# A nanobody on the helices of a Chryseobacterium GTP-binding protein

A phenylalanine projects from one helix of this site, and the nanobody gathers CDR1, CDR2 and part of its framework around the ring. The target is a GTP-binding protein from the Chryseobacterium group, or possibly one domain of it. All structures and binding effects here are model predictions, not experimental findings.

Target sequence: MNIEQLKKQLDEKQLRHKELFDFLYFKQLPQDEYDKFNKENIHLFEEYRKLSEEIRALKLELMTPEEKLEYYRQKELAKEKYKNS

Starting nanobody: QVQLQESGGGLVQAGGSLRLSCTTSGRTDSIWLLSWFRQAPGEEREFVGAISVSADITYYADSVKGRFTISRDNAKNTFYLQMNSLKTEDTAVYYCAARVRIPGGSSADNFTYWGQGTQVTVSS

The two are predicted to dock like this:
Amino acid sequence: MNIEQLKKQLDEKQLRHKELFDFLYFKQLPQDEYDKFNKENIHLFEEYRKLSEEIRALKLELMTPEEKLEYYRQKELAKEKYKNS
Amino acid sequence: QVQLQESGGGLVQAGGSLRLSCTTSGRTDSIWLLSWFRQAPGEEREFVGAISVSADITYYADSVKGRFTISRDNAKNTFYLQMNSLKTEDTAVYYCAARVRIPGGSSADNFTYWGQGTQVTVSS
């Protein structure tokens, strides 16, 4: 609803996102442990992905109208380049 | 089905700067994480930094924090590693990596694509 509430939600989600990133992606695993680690932590990978999308949505809600226009312009450019690749 | 190509490596004096590029092609709309790793001779591959595409957040290893910056140019399908205040211990082969979301698959089964690497040598 208000900007203060959105910023608080964003801060909380970013803290959890960093915790998950540090656990899931900073660790370099031996090749034979990779599949096991992924399977054992599948719900954490899913939480990380969902948080990433929620953080993007909150950042977009906090953008100025000018920032939103630039965001959508960049997104359309990326879609067009993929189609032409 | 993502291809990655690093460029911009070379020889640089300690204290200097260098900018690496990673150009992505193929199914780039499926990429959710872009990362830089490095590997020095006789050492294991080390995480350097990453950008979460969906969250637009960057993370860095403590050893490079404050000196290295990751950025993206979506129009060019390229992401960058700006390396400042380089030290001899930064000498390594630098790799970019992309993790992609497989439709219908779990996050744990996402495939990682690697570039071929680019050599960075920091002389004293």

Numbering runs sequentially along each chain, without an antibody scheme. Every change is in the binder, and each variant is built on and compared with the reference, the best design so far.

## The CDR1 edge and the CDR2 loop

D29I leaves predicted affinity essentially unaltered. In CDR1, D29 rests against target Y82. The isoleucine variant cannot be placed reliably, so we cannot tell whether a hydrophobic side chain keeps that contact. The starting design remains the reference.

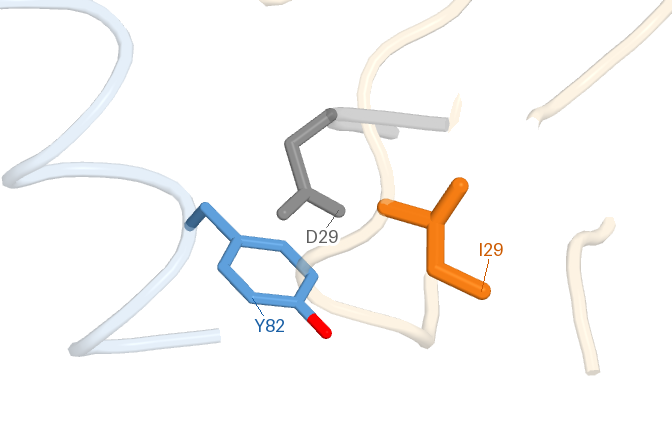
D29I near target Y82, overlaid on the reference pose, with the old side chain gray, the new one orange and target residues blue. The close-ups each come from a single predicted structure, whose polar contacts are dashed; some don't hold up in repeat predictions, and the text doesn't count them.

If D56G and A108S are introduced, binding is expected to weaken. The backbone of D56 hydrogen-bonds to target K59, while A108 in CDR3 lies against target N38 and I42. Glycine could loosen the loop and serine may suit the isoleucine poorly, but the pose is uncertain and neither change is isolated.

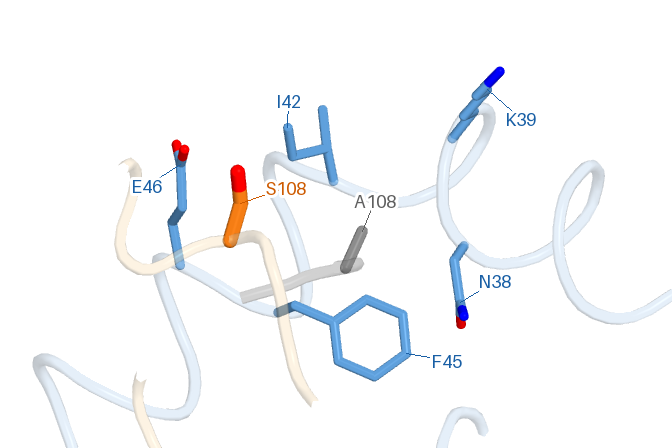
A108S overlaid on the reference pose, near target N38, I42 and F45.

The predicted effect of V53E with Y59P on binding is unfavorable. The V53 backbone hydrogen-bonds to target R56. Y59 lies across target H17, K18 and F21, with hydrogen bonds to H17 and the K18 backbone. No dependable pose emerges, but proline has neither an aromatic ring nor a hydroxyl to offer these partners.

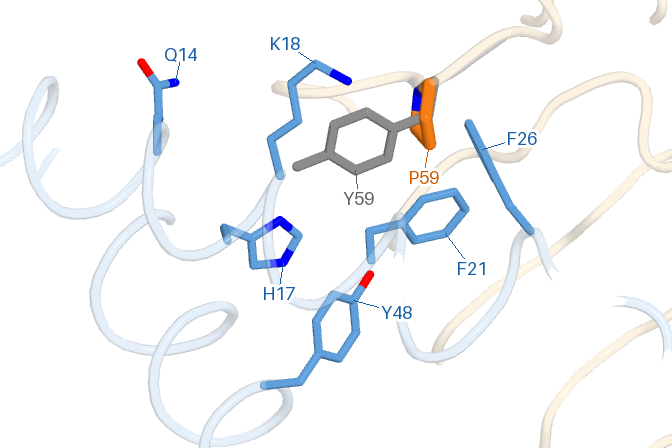
Y59P overlaid on the reference pose, near target H17, K18 and F21.

## The aromatic patch and target R49

If W32F, R101Y and S107A are made, the nanobody is predicted to bind far better. F32 keeps the tryptophan's contacts with target Y25 and Y48, and A107 keeps the serine's with target F45 and E46. Y101 still leans on target R49, but no longer puts a positive charge beside it.

Relief of that repulsion is a plausible contributor, as is a methyl group against target F45, though the three changes share the credit. Binder S54 loses its packing on target S52. This variant becomes the reference.

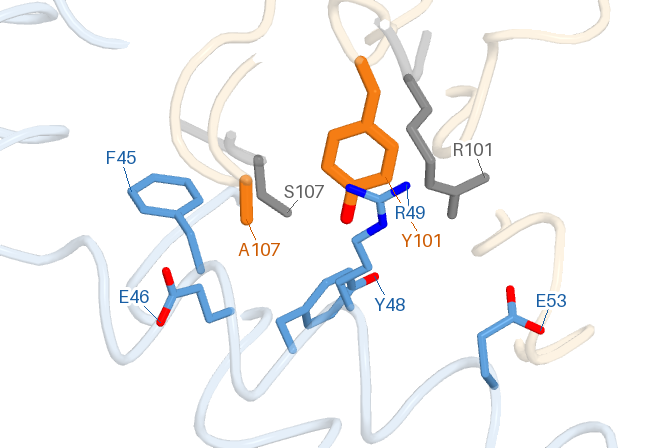
S107A and R101Y beside target F45, E46 and R49.

With I57S and Y59K, modelled engagement with the target fades sharply. In the reference, I57 touches target H17 and I55, beside the Y59 network. The variant's placement is unresolved, but a small polar residue and a flexible cation probably cover this surface poorly, particularly with target K18 nearby.

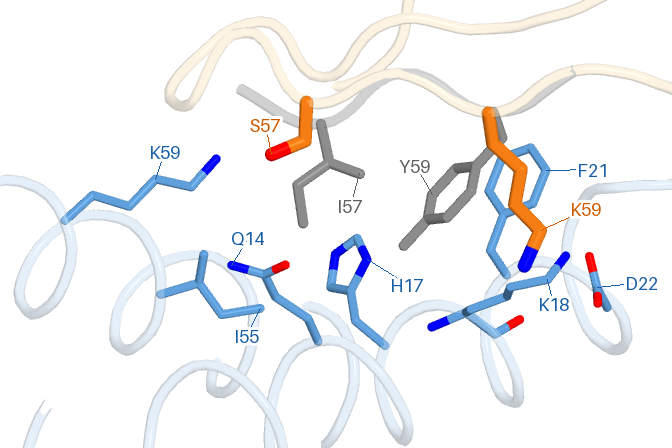
Y59K and I57S overlaid on the reference pose, near target H17, K18, F21 and I55.

Predicted affinity is severely compromised by F32M with A50L. F32 meets target Y25 and Y48, and A50 sits against target F21. Methionine gives up ring-to-ring packing, and leucine may be too large for the alanine's space. Without a trustworthy pose, both explanations remain conjecture.

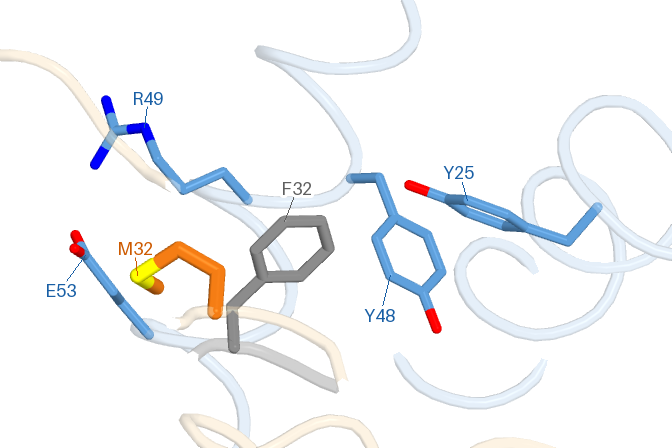
F32M beside target Y25 and Y48.

Introducing L33V, Y101F and A107K is expected to weaken binding. The shorter V33 touches target Y25 and Y48 but no longer reaches F21. F101 stays on target R49, whereas K107 finds no stable partner in place of target F45 and E46. Binder F32 also loses target Y25, and A108 loses target N38, suggesting that packing loosens in both CDR1 and CDR3.

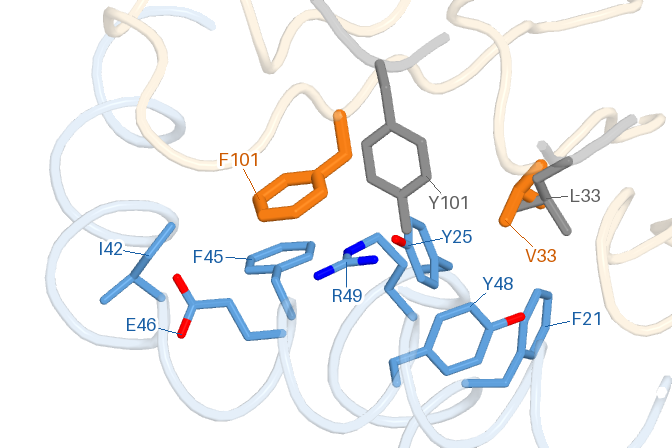
L33V and Y101F with target F21, Y25, Y48 and R49.

Together, I57Y, Y59F and Y101D have a strongly unfavorable predicted effect on binding. They add bulk beside target H17 and I55, remove the hydroxyl from the hydrogen-bonding Y59, and replace the ring on target R49 with a carboxylate. The new contacts are uncertain, and any attraction to the arginine appears insufficient to offset the costs.

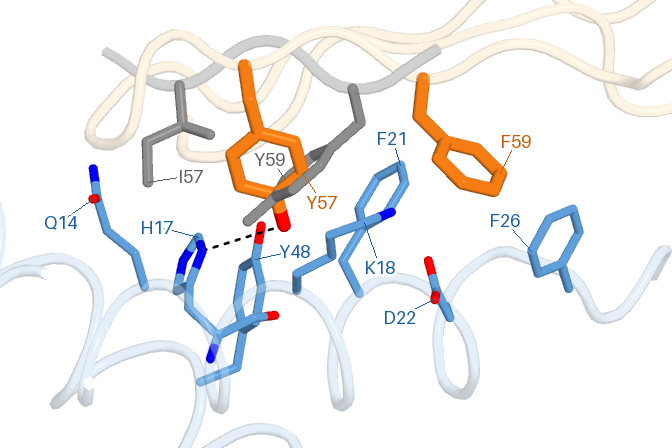
Y59F and I57Y with target Q14, H17, K18 and F21.

## Around target H17, Y48 and S52

With A55Q alone, the nanobody is predicted to bind far worse. A55 tucks against target S52 and I55 while its backbone hydrogen-bonds to target K59. The glutamine variant has no reliable pose, but the likely reading is that the loop approaches the helix too closely to take a longer side chain without rearranging.

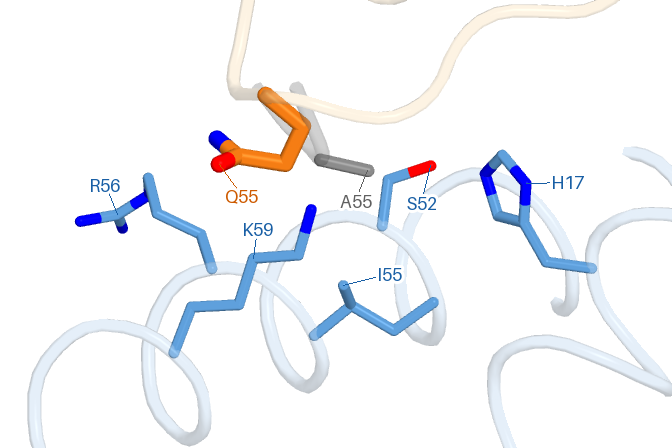
A55Q overlaid on the reference pose, near target S52, I55 and K59.

The S52D variant's modelled engagement intensifies. Binder S52 hydrogen-bonds to target Y48. Aspartate preserves that bond, adds bonds to target H17 and the target's own S52, and packs against the histidine. The carboxylate seems well suited to this cluster of potential donors, since it can accept hydrogen bonds from several directions. S52D joins the reference.

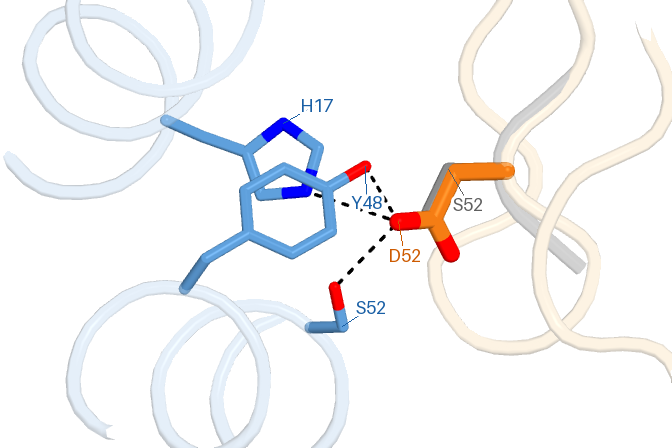
Binder S52D among target H17, Y48 and S52.

## CDR3 and the flanks of CDR2

F32W with A107S compromises predicted affinity. Tryptophan touches target Y25 and Y48 just as phenylalanine does. A107, however, now packs against target F45, E46 and R49 and makes a backbone hydrogen bond to E46, and serine holds none of these steadily. The contacts point toward position 107, although the comparison shows only that F32 and A107 are preferred as a pair.

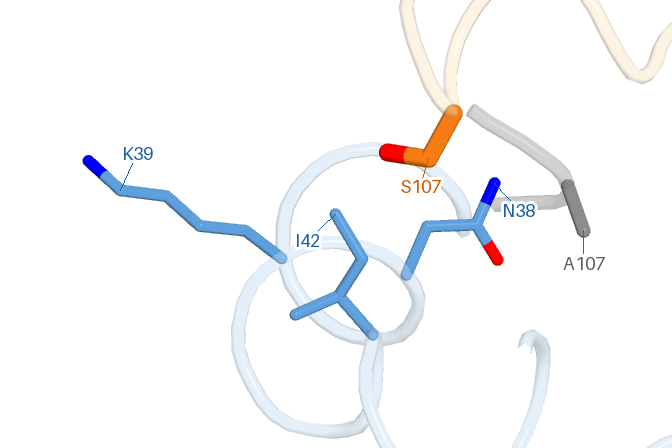
A107S near target N38, K39 and I42, with the reference binder overlaid on the variant's pose.

If L33I, D56G and N110I are introduced, binding is expected to stay about the same. I33 retains target F21 and Y25 and adds Y48. G56 keeps the backbone bond to target K59, which needs no side chain. N110 only grazes target Y25, N38 and F45, while isoleucine settles against both rings. The contacts do not explain why this extra packing brings no net gain, and the reference stands.

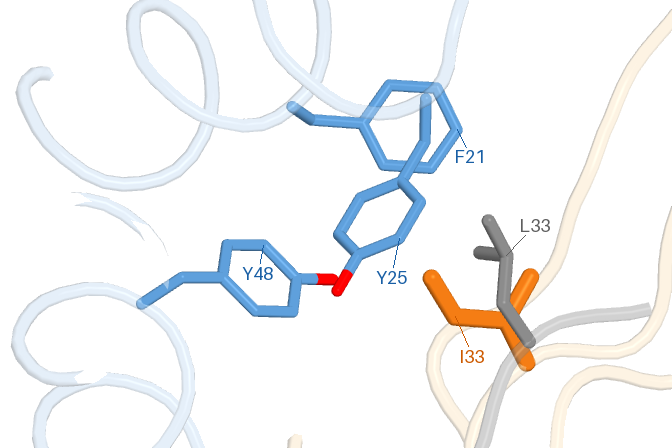
L33I against target F21, Y25 and Y48.

The predicted effect of S54T with N110Q on binding is favorable. Where S54 merely brushes target S52, E53 and R56, threonine, with its extra methyl, packs against them. Glutamine, one methylene longer than asparagine, lies against target Y25 and F45 and hydrogen-bonds to Y25. Framework N74 also gains a hydrogen bond to target Q74. Both changes appear to close small gaps while staying polar, and they enter the reference together.

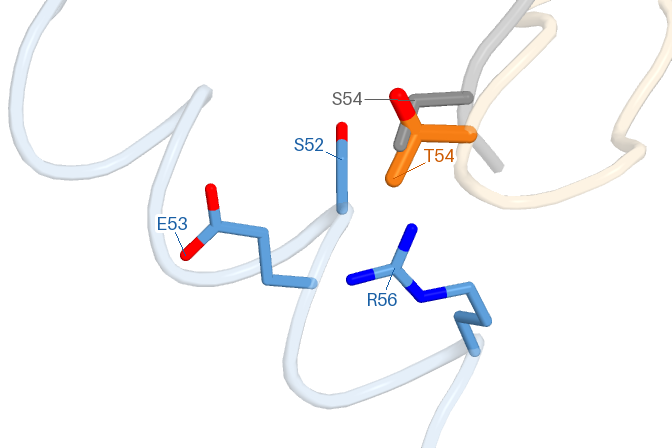
S54T beside target S52, E53 and R56.

If T54S, A55M and A108V are made, the nanobody is predicted to bind worse. S54 retains only target R56. M55 leaves target S52 and I55 for R56, K59, M63 and Y71, keeping its backbone bond to K59. V108 still touches target N38, I42 and F45 but lacks the alanine's backbone bond to N38.

Contacts shift elsewhere too: binder D56 loses its bond to target K59, while A75 gains one to target K81. The new contacts apparently do not repay the loss of the original close fit.

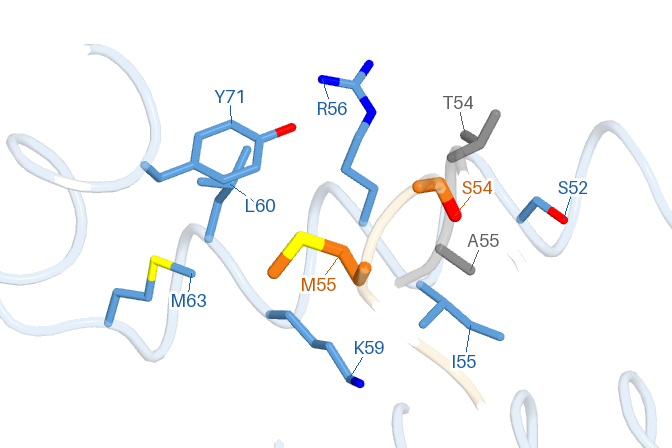
A55M and T54S with target S52, R56, K59, M63 and Y71.

## From target Y82 back to the central helix

For G26Y, modelled engagement remains steady. Glycine at this CDR1 position only skims target Y82, and tyrosine does no more despite its size. The position probably lies too far out on the rim to matter much, and the change is not kept.

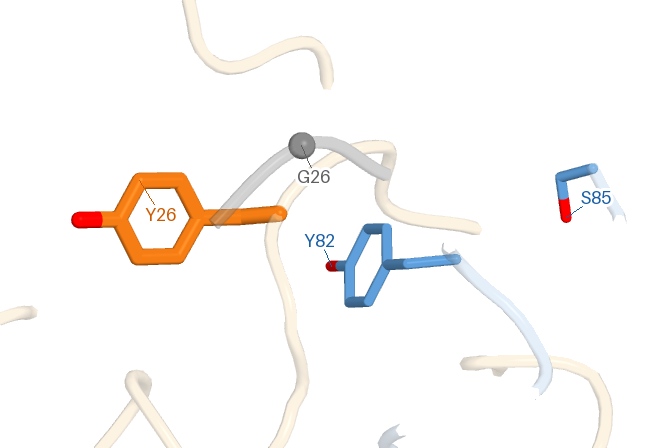
G26Y near target Y82 and S85.

Predicted affinity is heavily compromised by D52K, A55Y and Q110H. No pose can be trusted, so the reasoning rests on the old contacts. Lysine cannot accept hydrogen bonds from target H17, Y48 and S52, tyrosine probably crowds the space by target I55, and histidine may not reproduce the glutamine's bond to target Y25.

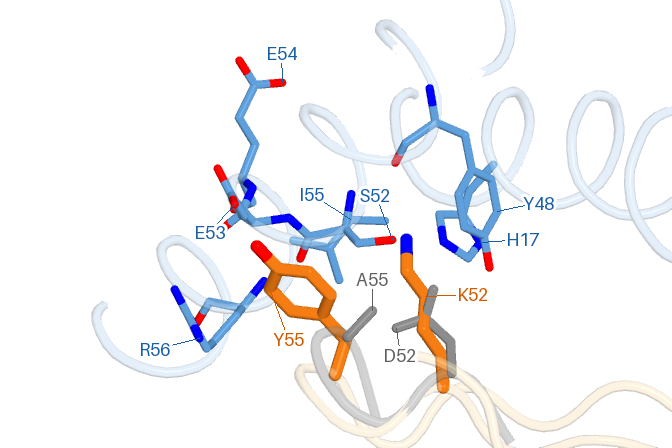
D52K and A55Y overlaid on the reference pose, near target H17, Y48, S52 and I55.

Introducing A55H, D56Y and R99V is expected to weaken binding greatly. H55 contacts target S52, E53 and R56 but leaves I55, and both it and Y56 lack the backbone bonds to target K59. V99 touches target Y25 and F26 but gives up the arginine's hydrogen bond to target Y34. Binder D52 also loses its bond to target H17, and T54 its contact with target E53, which suggests a disturbance spreading along CDR2.

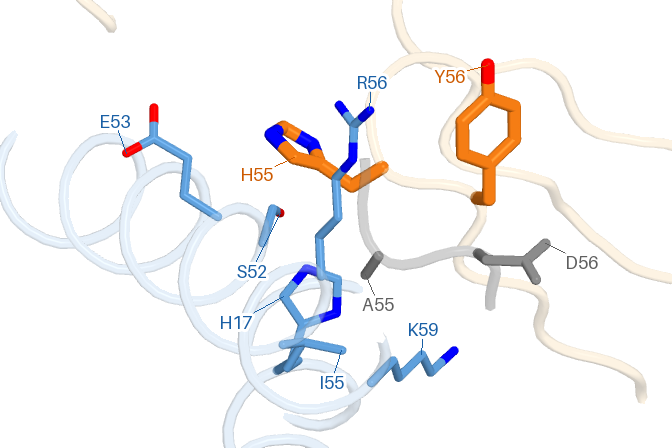
A55H and D56Y with target S52, E53, R56 and K59.

D52Q with Y101D has an unfavorable predicted effect on binding. Q52 rests on target H17 and Y48 but hydrogen-bonds only to target S52. D101 forms a salt bridge with target R49, while A107 loses its packing on that arginine. The ion pair, which must compete with water, seems not to make up for the lost bonds and packing.

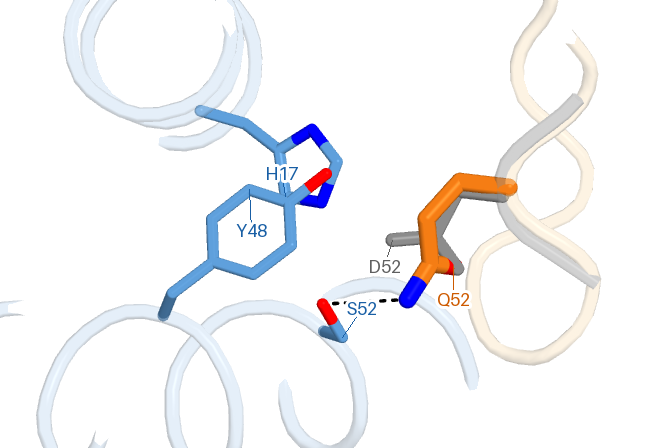
D52Q among target H17, Y48 and S52.

With T28F, Y101S and A107V, the nanobody is predicted to bind about equally well. F28 exchanges a glancing contact with target Y82 for packing on A78. S101 hydrogen-bonds to target R49 in place of the tyrosine's packing, and binder F32 now touches that arginine too. V107 keeps target E46 and R49 but loses F45. Gains and losses may cancel, and the reference is unchanged.

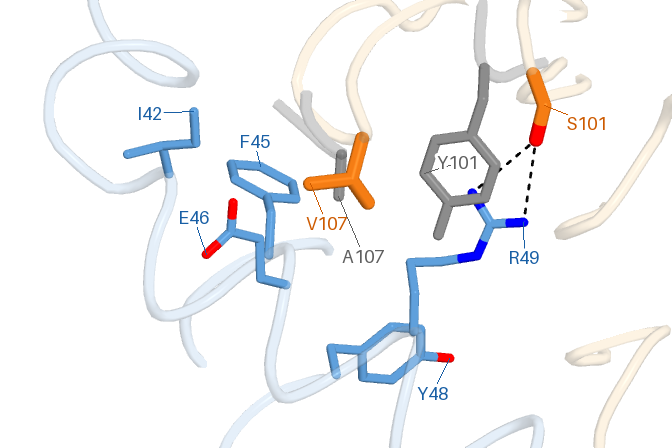
A107V and Y101S beside target F45, E46 and R49.

## The whole interface

The best design carries W32F, S52D, S54T, R101Y, S107A and N110Q. It is predicted to bind far better than the start, and its interface is modelled with confidence.

Final nanobody: QVQLQESGGGLVQAGGSLRLSCTTSGRTDSIFLLSWFRQAPGEEREFVGAIDVTADITYYADSVKGRFTISRDNAKNTFYLQMNSLKTEDTAVYYCAARVYIPGGSAADQFTYWGQGTQVTVSS

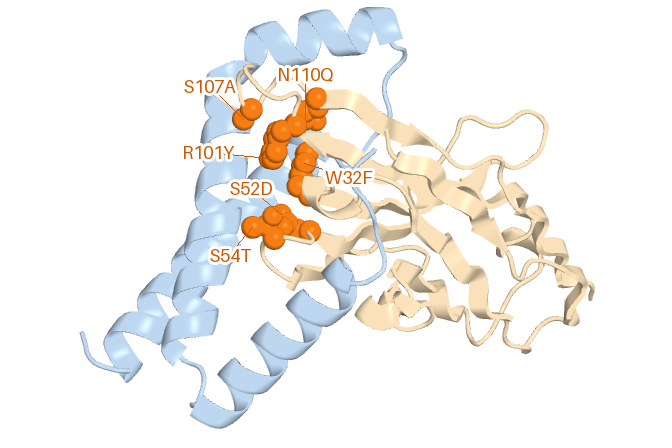
The final complex, with the target pale blue, the binder pale orange and side chains that differ from the start as orange spheres.

The predictions favor a closely fitted CDR2. That means aspartate at binder position 52 to link target H17, Y48 and S52, and alanine at 55 against target I55, the two preferences supported by single changes. Around them, variants with several changes support threonine at 54, isoleucine at 57, tyrosine at 59 and intact backbone bonds to target K59.

Over the target's aromatic patch of F21, Y25 and F45, the favored binder presents hydrophobic F32, L33 and F47, with compact alanines at 50, 107 and 108. Its R99 and Q110 are long enough to combine packing with hydrogen bonds to target Y34 and Y25, respectively. Opposite target R49, an uncharged residue at 101 appears suitable, whether tyrosine or, in one combination, serine.

The models argue against enlarging binder position 55, replacing D52 or Y59, or putting a positive charge beside target R49. Larger or more hydrophobic residues at rim positions 26, 28 and 29 bring no evident benefit. What the predictions favor is side chains that reach nearby partners while leaving the loops seated against the helices.